# Side-chain replacements in a nanobody against a HicA family toxin

The target is a type II toxin-antitoxin system HicA family toxin from a Chloroflexota bacterium.

Target sequence: MDCAAWMYSHEWFHVRYHLTMDELDRLAQRRRSVRPAELHRILTRAGFVAREGRGSHRVYKHPNMIGILTIPQNRNPVRAVYVDEVIKAVREVQQ

Starting nanobody, numbered sequentially along the chain: QVQLVESGGGLVQPGRSLRLSCAASGYSLSFMEMAWYRQAPGKQRELVASILSDGSSNYADSVKGRFTISRDNGKNTVYLQMNSLKPEDTAVYYCNVQGSDYWGQGTQVTVSS

Modelled complex:
Amino acid sequence: MDCAAWMYSHEWFHVRYHLTMDELDRLAQRRRSVRPAELHRILTRAGFVAREGRGSHRVYKHPNMIGILTIPQNRNPVRAVYVDEVIKAVREVQQ
Amino acid sequence: QVQLVESGGGLVQPGRSLRLSCAASGYSLSFMEMAWYRQAPGKQRELVASILSDGSSNYADSVKGRFTISRDNGKNTVYLQMNSLKPEDTAVYYCNVQGSDYWGQGTQVTVSS
Repeated sequence: MDCAAWMYSHEWFHVRYHLTMDELDRLAQRRRSVRPAELHRILTRAGFVAREGRGSHRVYKHPNMIGILTIPQNRNPVRAVYVDEVIKAVREVQQ
Repeated sequence: QVQLVESGGGLVQPGRSLRLSCAASGYSLSFMEMAWYRQAPGKQRELVASILSDGSSNYADSVKGRFTISRDNGKNTVYLQMNSLKPEDTAVYYCNVQGSDYWGQGTQVTVSS
């Protein structure tokens, strides 16, 4: 993509792949009752891309994040700590 | 502009312990998978241990029961406690942000009589 397309793509990406502070606050309020599929949809809405990891884990990357976020899929609901870490990761990449 | 700085290596006798530290700056690592790798002369770099954001960890078979990876997110630091050290643990130990090209400079561990 050239520089002009980059500017437009960046603004469009923000509009399409952005969760509001209210959405994140509501998620935090119910952090103990989030299902793995719901957490996946939240990450996908925020622009994270998933791949299969080792065992029953799923690995997420985002263009604005270094490294990987690895989430186990073997509990329903997910452990609340992973909801907290997803919220933190979403806030970090949206800054 | 992430920087990883390993420390804690040294020369020790077999059976002794060392604790490695990996301090990160320029980025918060609290939600990321982190790892320790090692590379002995003439060998390929190998995974020693990895740790998820919740503290869940995985180990190479050769170090299970002797090494413990841990993290302190308040200090943005990852540790490797190495007990019952053996000559075959001699290597340069590297900290890594998994899934990235961010590596520390390495810290030498030498286990010898």

Every structure and binding outcome here is a computed prediction, and none has been measured.

## 1. Candidate S53D

With S53D in CDR2, predicted affinity is lower than for the starting design, which remains the baseline. Binder S53 lies at the edge of contact with Y82 and E85 on the target helix. The candidate cannot be placed reliably, but repulsion between the new carboxylate and target E85 is a plausible cause.

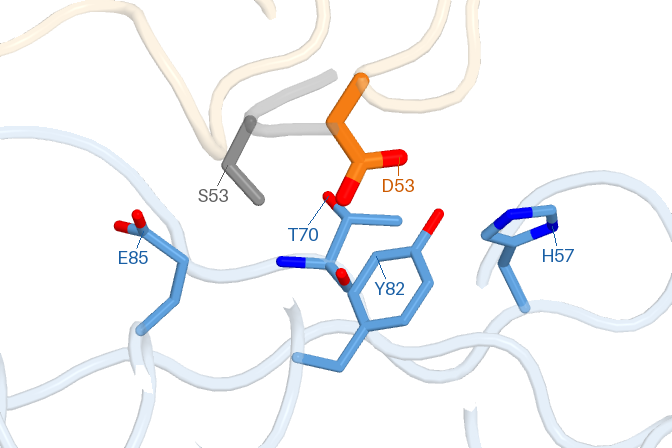
S53D near target H57, T70, Y82 and E85, with the old side chain in gray, the new one in orange and target residues in blue. Here and below, any dashes link polar atoms that lie close in one sampled model; a bond that most other predictions lack is treated as absent in the text.

## 2. Candidate S28W

The CDR1 replacement S28W is computed to be unfavorable and is dropped. The original serine only grazes target K88, so there is little contact to lose. The tryptophan candidate has no dependable binding geometry, which leaves the cause unresolved.

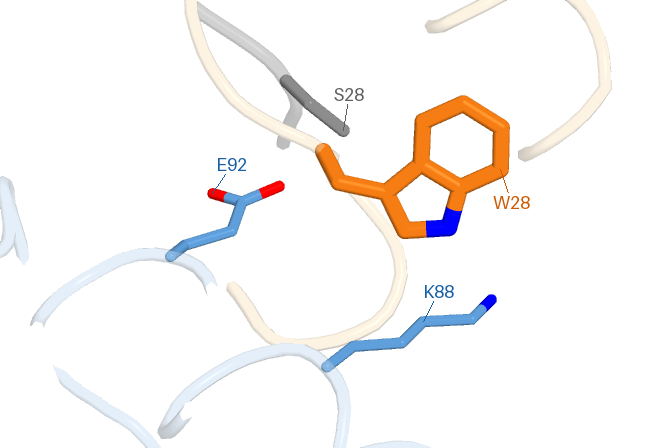
S28W with target K88 and E92.

## 3. Candidate S28Y

S28Y is predicted to be neutral, and the baseline stands. Like serine, tyrosine makes only marginal contact with target K88, while binder D54 adds packing against target R79. Position 28 evidently has room for some aromatic rings, although this one finds nothing substantial to engage.

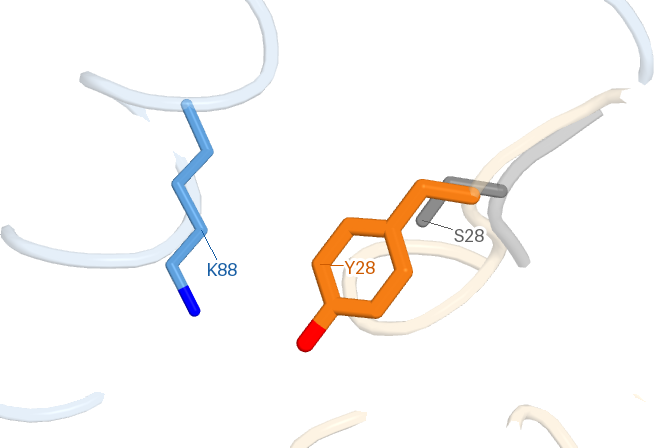
S28Y beside target K88.

## 4. Candidate D54P

Predicted affinity is essentially unchanged by D54P in CDR2, which is not adopted. The aspartate forms a salt bridge with target R79 and both packs against and hydrogen-bonds to target Y82. Proline gives these up and merely brushes target V81. Binder L52 and S56 now pack against that tyrosine, which may offset the loss.

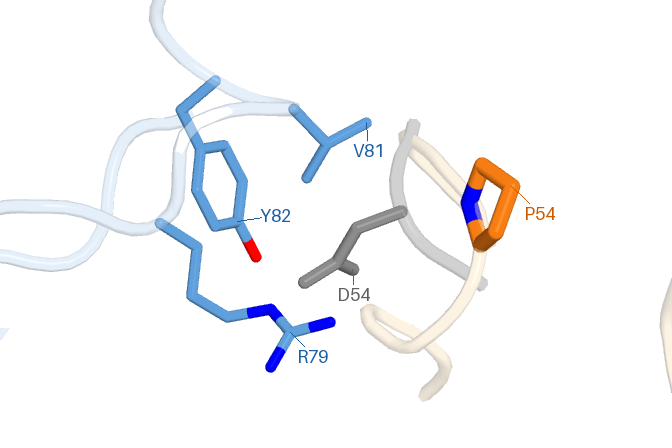
D54P with target R79, V81 and Y82.

## 5. Candidate S50M

S50M, in CDR2, is inferior by the score and is discarded. The serine makes slight contact with R54 on a target strand. Methionine may be too long for this space, though the candidate's placement is too uncertain to confirm crowding.

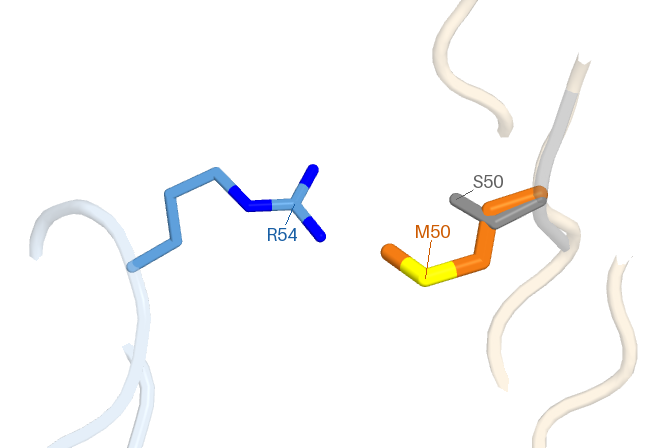
S50M near target R54, with the candidate overlaid on the baseline pose.

## 6. Candidate S30P/S53N

Predicted affinity falls with S30P/S53N, so neither replacement is kept. In the baseline, CDR1 residue S30 hydrogen-bonds to target K88, and binder S53 sits loosely beside target Y82 and E85. Proline removes a hydroxyl and constrains the backbone, while asparagine adds polar bulk. No reliable complex emerges, and either change could be responsible.

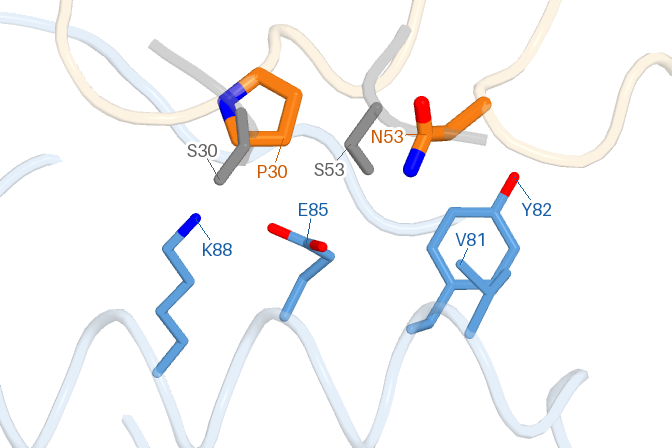
S30P/S53N with target V81, Y82, E85 and K88.

## 7. Candidate M32R

M32R in CDR1 is predicted to be beneficial and becomes the baseline. Methionine packs against M65 and I66 in a target loop. Arginine keeps the first contact, hydrogen-bonds to the backbone of target I66 and forms a salt bridge with target E92. Its long stem and charged tip appear to suit a hydrophobic patch with an acidic rim.

Elsewhere, binder S53 gains a hydrogen bond to target E85, and binder N58 packs against target R54. These gains come with reduced packing by binder V2 and F31.

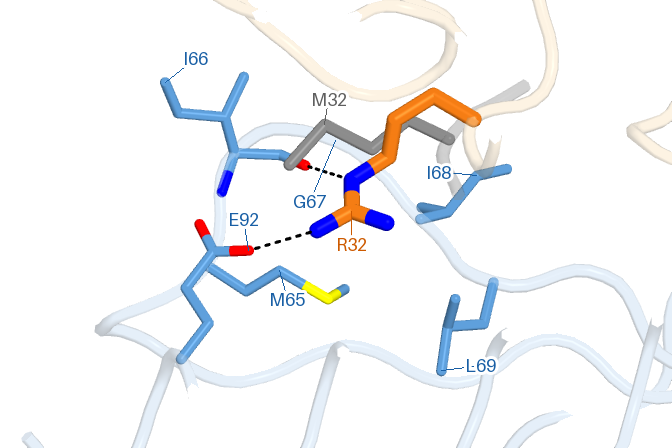
M32R with the target segment M65 to L69 and target E92.

## 8. Candidate E33D

Shortening a CDR1 side chain through E33D is predicted to be strongly deleterious, and the baseline is retained. The glutamate forms a salt bridge with target R54 and a hydrogen bond with target T70. Aspartate keeps the charge but yields no credible pose, suggesting that the carboxylate needs the full reach of glutamate.

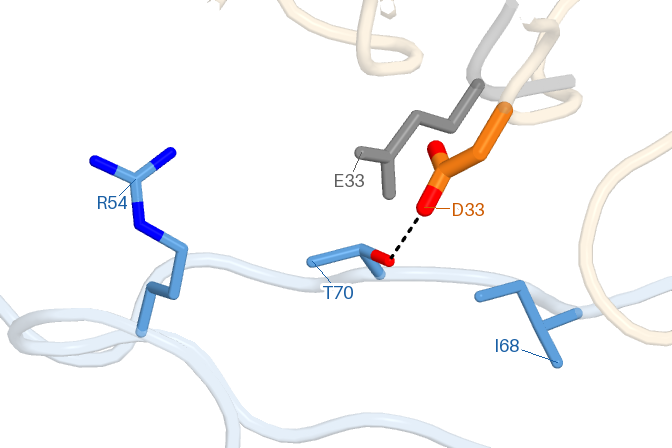
E33D with target R54, I68 and T70.

## 9. Candidate S53T

Predicted affinity rises with S53T, which is carried forward. Threonine preserves the serine's hydrogen bond to target E85 and also packs against that residue. The added methyl group probably fills a little space against the helix without introducing the like charge of S53D.

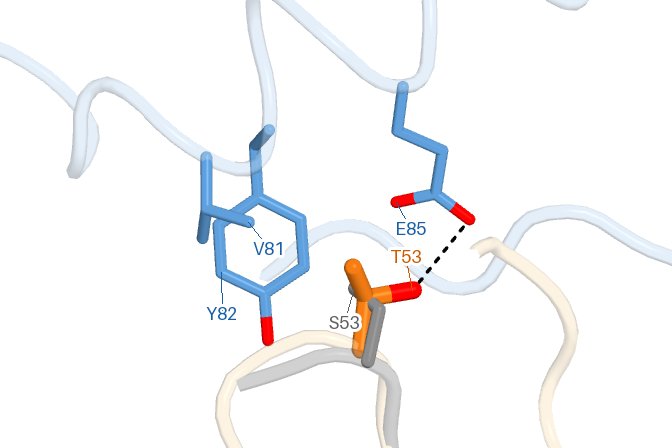
S53T with target V81, Y82 and E85.

## 10. Candidate L52I/G99E

L52I/G99E, spanning CDR2 and CDR3, is superior by the score, and both replacements enter the baseline. Isoleucine keeps the leucine's packing on target T70 and extends it to target P72. Binder G99 offers only a backbone hydrogen bond to target K61, whereas glutamate forms salt bridges with target R51 and K61 and packs against target I68.

An acid is a natural partner for these basic strand residues, but the two contributions cannot be separated. Binder F31 also shifts, gaining contacts with target M65, L69 and E85, while binder T53 loses its hydrogen bond.

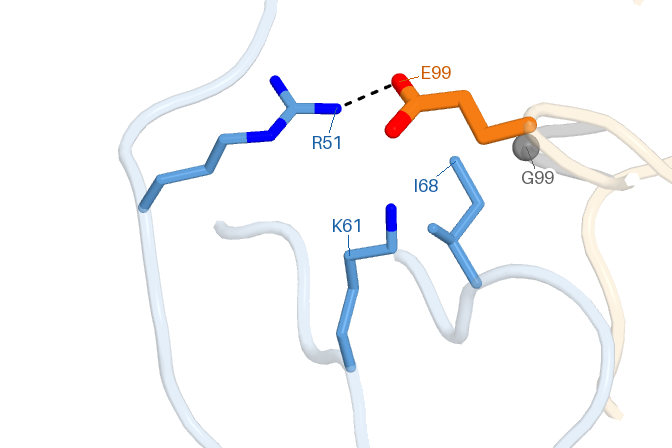
G99E with target R51, K61 and I68.

## 11. Candidate F31D/Y102K

Predicted affinity is far lower for F31D/Y102K, and the pair is rejected. In CDR1, F31 packs against target M65, L69, E85, K88, A89 and E92, bridging loop, strand and helix. In CDR3, Y102 rests on target I66. The candidate has no trustworthy pose. Both replacements exchange aromatic packing for charge, and the aspartate would sit near two target glutamates, but their separate costs are unknown.

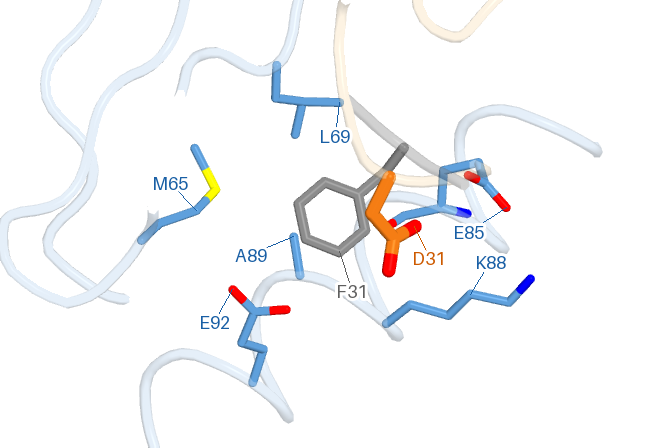
F31D, overlaid on the baseline pose, with target M65, L69, E85, K88, A89 and E92.

## 12. Candidate D54N

D54N is computed to be unfavorable, so the aspartate stays. It packs against target R79 and Y82, with a salt bridge to the former and hydrogen bonds to the latter. Asparagine holds no persistent contact, and binder I52, T53 and N58 lose packing too. The charge may help anchor CDR2, although the neutral result for D54P on the starting design suggests that other packing can substitute.

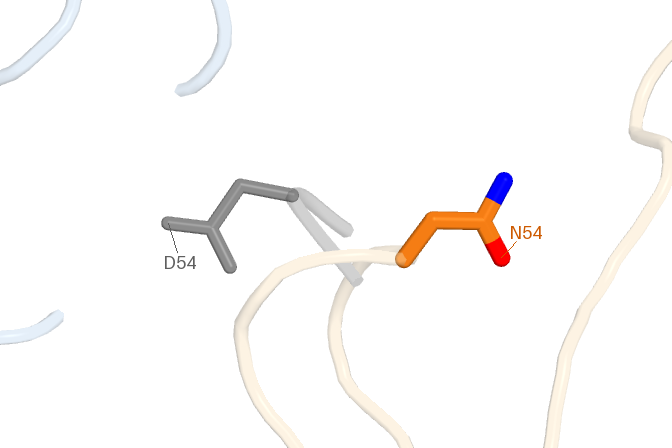
D54N, with the baseline binder overlaid on the new pose and no target residue near enough to draw.

## 13. Candidate F31Q/D54W

With F31Q/D54W, predicted affinity falls sharply, and the baseline is unchanged. Glutamine replaces the binder's broadly packed aromatic ring with a polar amide, while tryptophan puts a bulky ring in place of the acid paired with target R79. The complex cannot be modelled with confidence. Two well-connected positions change together, so the loss cannot be assigned to either.

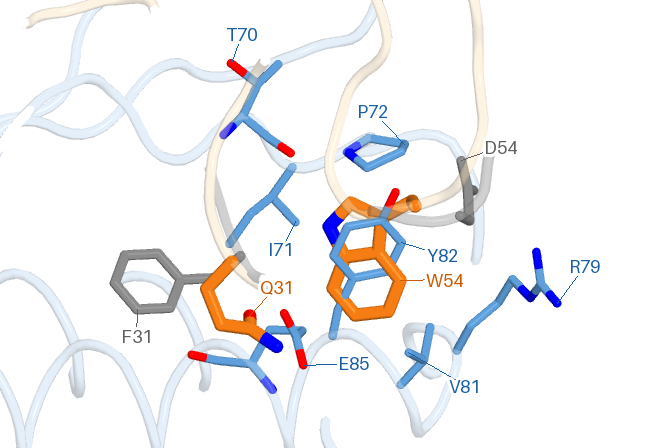
F31Q/D54W, overlaid on the baseline pose, with target T70, I71, P72, R79, V81, Y82 and E85.

## 14. Candidate Q98I

The CDR3 replacement Q98I is far inferior by the score and is not retained. Both glutamine and isoleucine pack against target I68, so the local contacts do not explain the result. Binder F31 loses packing on target M65 and E92 and its backbone hydrogen bond to target E85, while binder R32 and E99 each gain a contact. The branched side chain may disturb how the neighbouring loops sit.

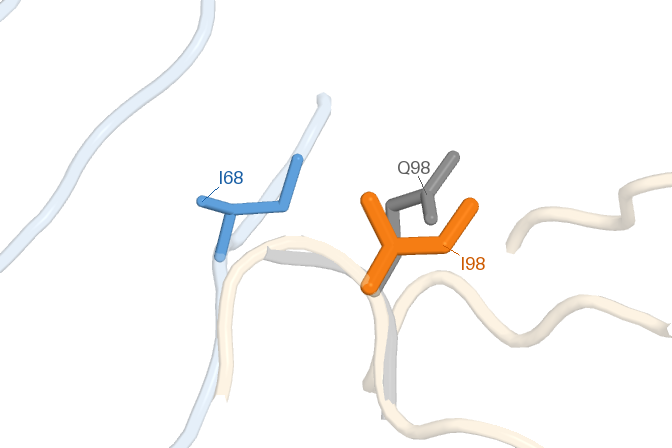
Q98I beside target I68.

## 15. Candidate S50G/E99R

S50G/E99R is computed to be highly unfavorable and is set aside. Glycine removes a side chain that scarcely reaches target R54 and may loosen the binder backbone. Arginine reverses the charge that pairs with target R51 and K61. Repulsion there is the more obvious explanation, but the candidate lacks a reliable pose and neither replacement is tested alone.

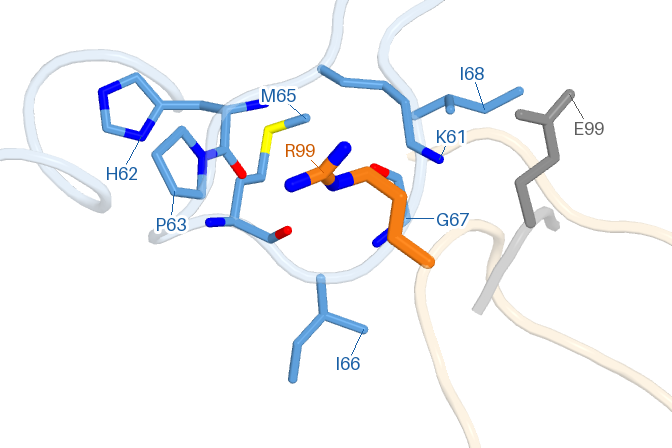
E99R, overlaid on the baseline pose, with target K61, H62, P63 and M65 to I68.

## 16. Candidate I52P

Predicted affinity is lower with I52P, and isoleucine is kept. Proline still packs against target T70 but no longer reaches target P72. Its neighbours rearrange: binder T53 contacts target L69 and the T70 backbone, and binder D54 exchanges its salt bridge with target R79 for a hydrogen bond to target H57. The rigid ring seems to reshape CDR2 at a net cost.

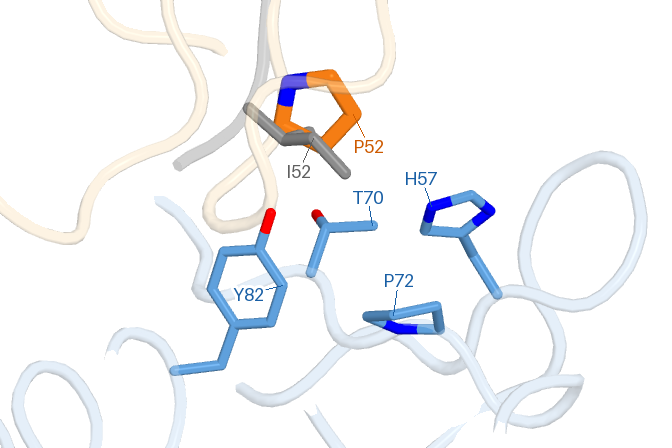
I52P with target H57, T70, P72 and Y82.

## 17. Candidate L29I/R32L/T53A

L29I/R32L/T53A is predicted to be beneficial, and all three replacements pass into the baseline. Binder position 29 has no stable target contact before or after. Leucine at 32 trades the arginine's hydrogen bond and salt bridge for packing on target M65 and I66. Alanine at 53 packs against target Y82 and E85, as threonine does in the preceding baseline.

Binder V2 regains target I66 and binder S30 hydrogen-bonds to target E85, while binder F31 loses target L69. A better nonpolar fit is plausible, but no single replacement can be credited.

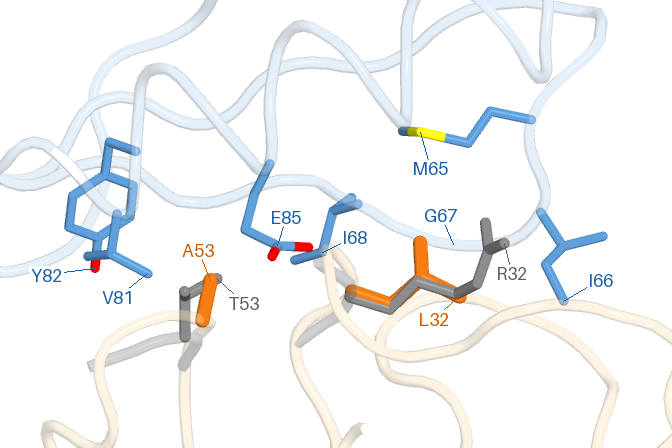
R32L and T53A with target M65 to I68, V81, Y82 and E85.

## 18. Candidate E33K

E33K is predicted to be severely deleterious and is discarded. The glutamate packs against target I68, pairs with it backbone to backbone, and hydrogen-bonds to target T70. Lysine gives no dependable pose and would bring positive charge near target R54. Together with E33D, this suggests that both charge and length matter here.

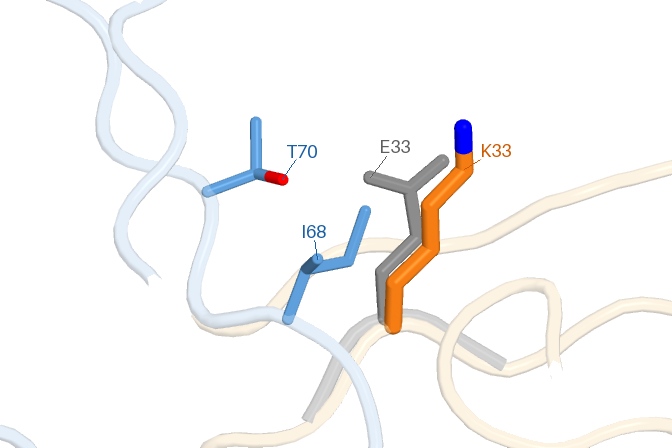
E33K, overlaid on the baseline pose, with target I68 and T70.

## 19. Candidate L32S

Predicted affinity falls steeply with L32S, which is not adopted. Leucine packs against target M65 and I66, whereas serine only skims target I66 and I68. Binder Y27 also loses its packing on target E92. Methionine, arginine and leucine all supply a sizeable nonpolar surface at this position, which serine probably cannot match.

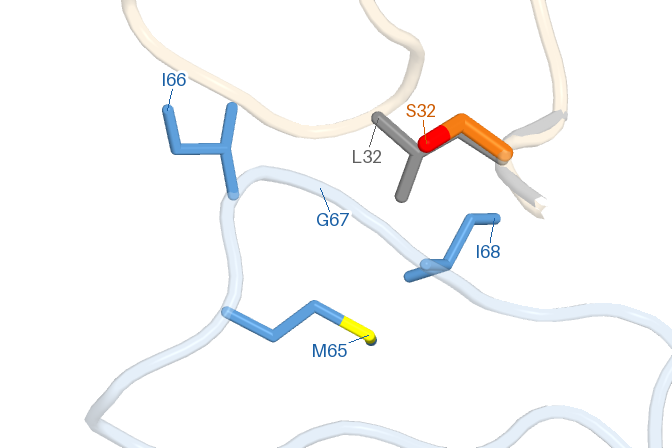
L32S with target M65, I66, G67 and I68.

## Final design and what the predictions favor

The best design overall is candidate 17, which differs from the start by L29I/M32L/L52I/S53A/G99E. Its predicted affinity is much higher than that of the starting nanobody, and its interface is modelled with confidence.

Final sequence: QVQLVESGGGLVQPGRSLRLSCAASGYSISFLEMAWYRQAPGKQRELVASIIADGSSNYADSVKGRFTISRDNGKNTVYLQMNSLKPEDTAVYYCNVQESDYWGQGTQVTVSS

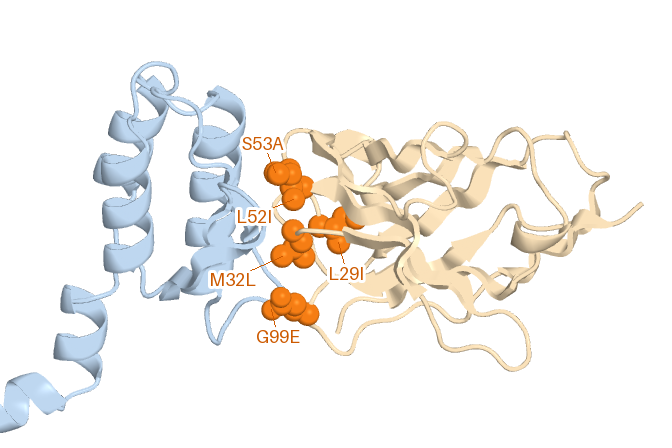
The final complex, with the target in pale blue, the binder in pale orange and side chains that differ from the start as orange spheres.

The predictions favor nonpolar cover for the target loop around M65 and I66. Binder V2, Y27, L32, V97 and Y102 surround target I66, and the aromatic ring of binder F31 links the loop to the helix. Position 32 needs enough bulk to pack, as leucine or the stem of arginine provides.

Three binder acids supply the main polar contacts: E33 with target T70, D54 with target R79 and Y82, and E99 with target R51. Of these, E33 appears especially sensitive, while D54 proves replaceable by proline in the starting design. In CDR2, the favored combination is isoleucine at 52, against target T70 and P72, and a small uncharged residue at 53, against the helix. Glutamine is preferred to isoleucine at 98.

The predictions argue against shortening or reversing the charge of binder E33, and against tryptophan at 28, serine at 32, methionine at 50, proline at 52, aspartate at 53 and asparagine at 54. Polar replacements at 31 and a positive charge at 99 also look best avoided, although that evidence comes only from paired replacements.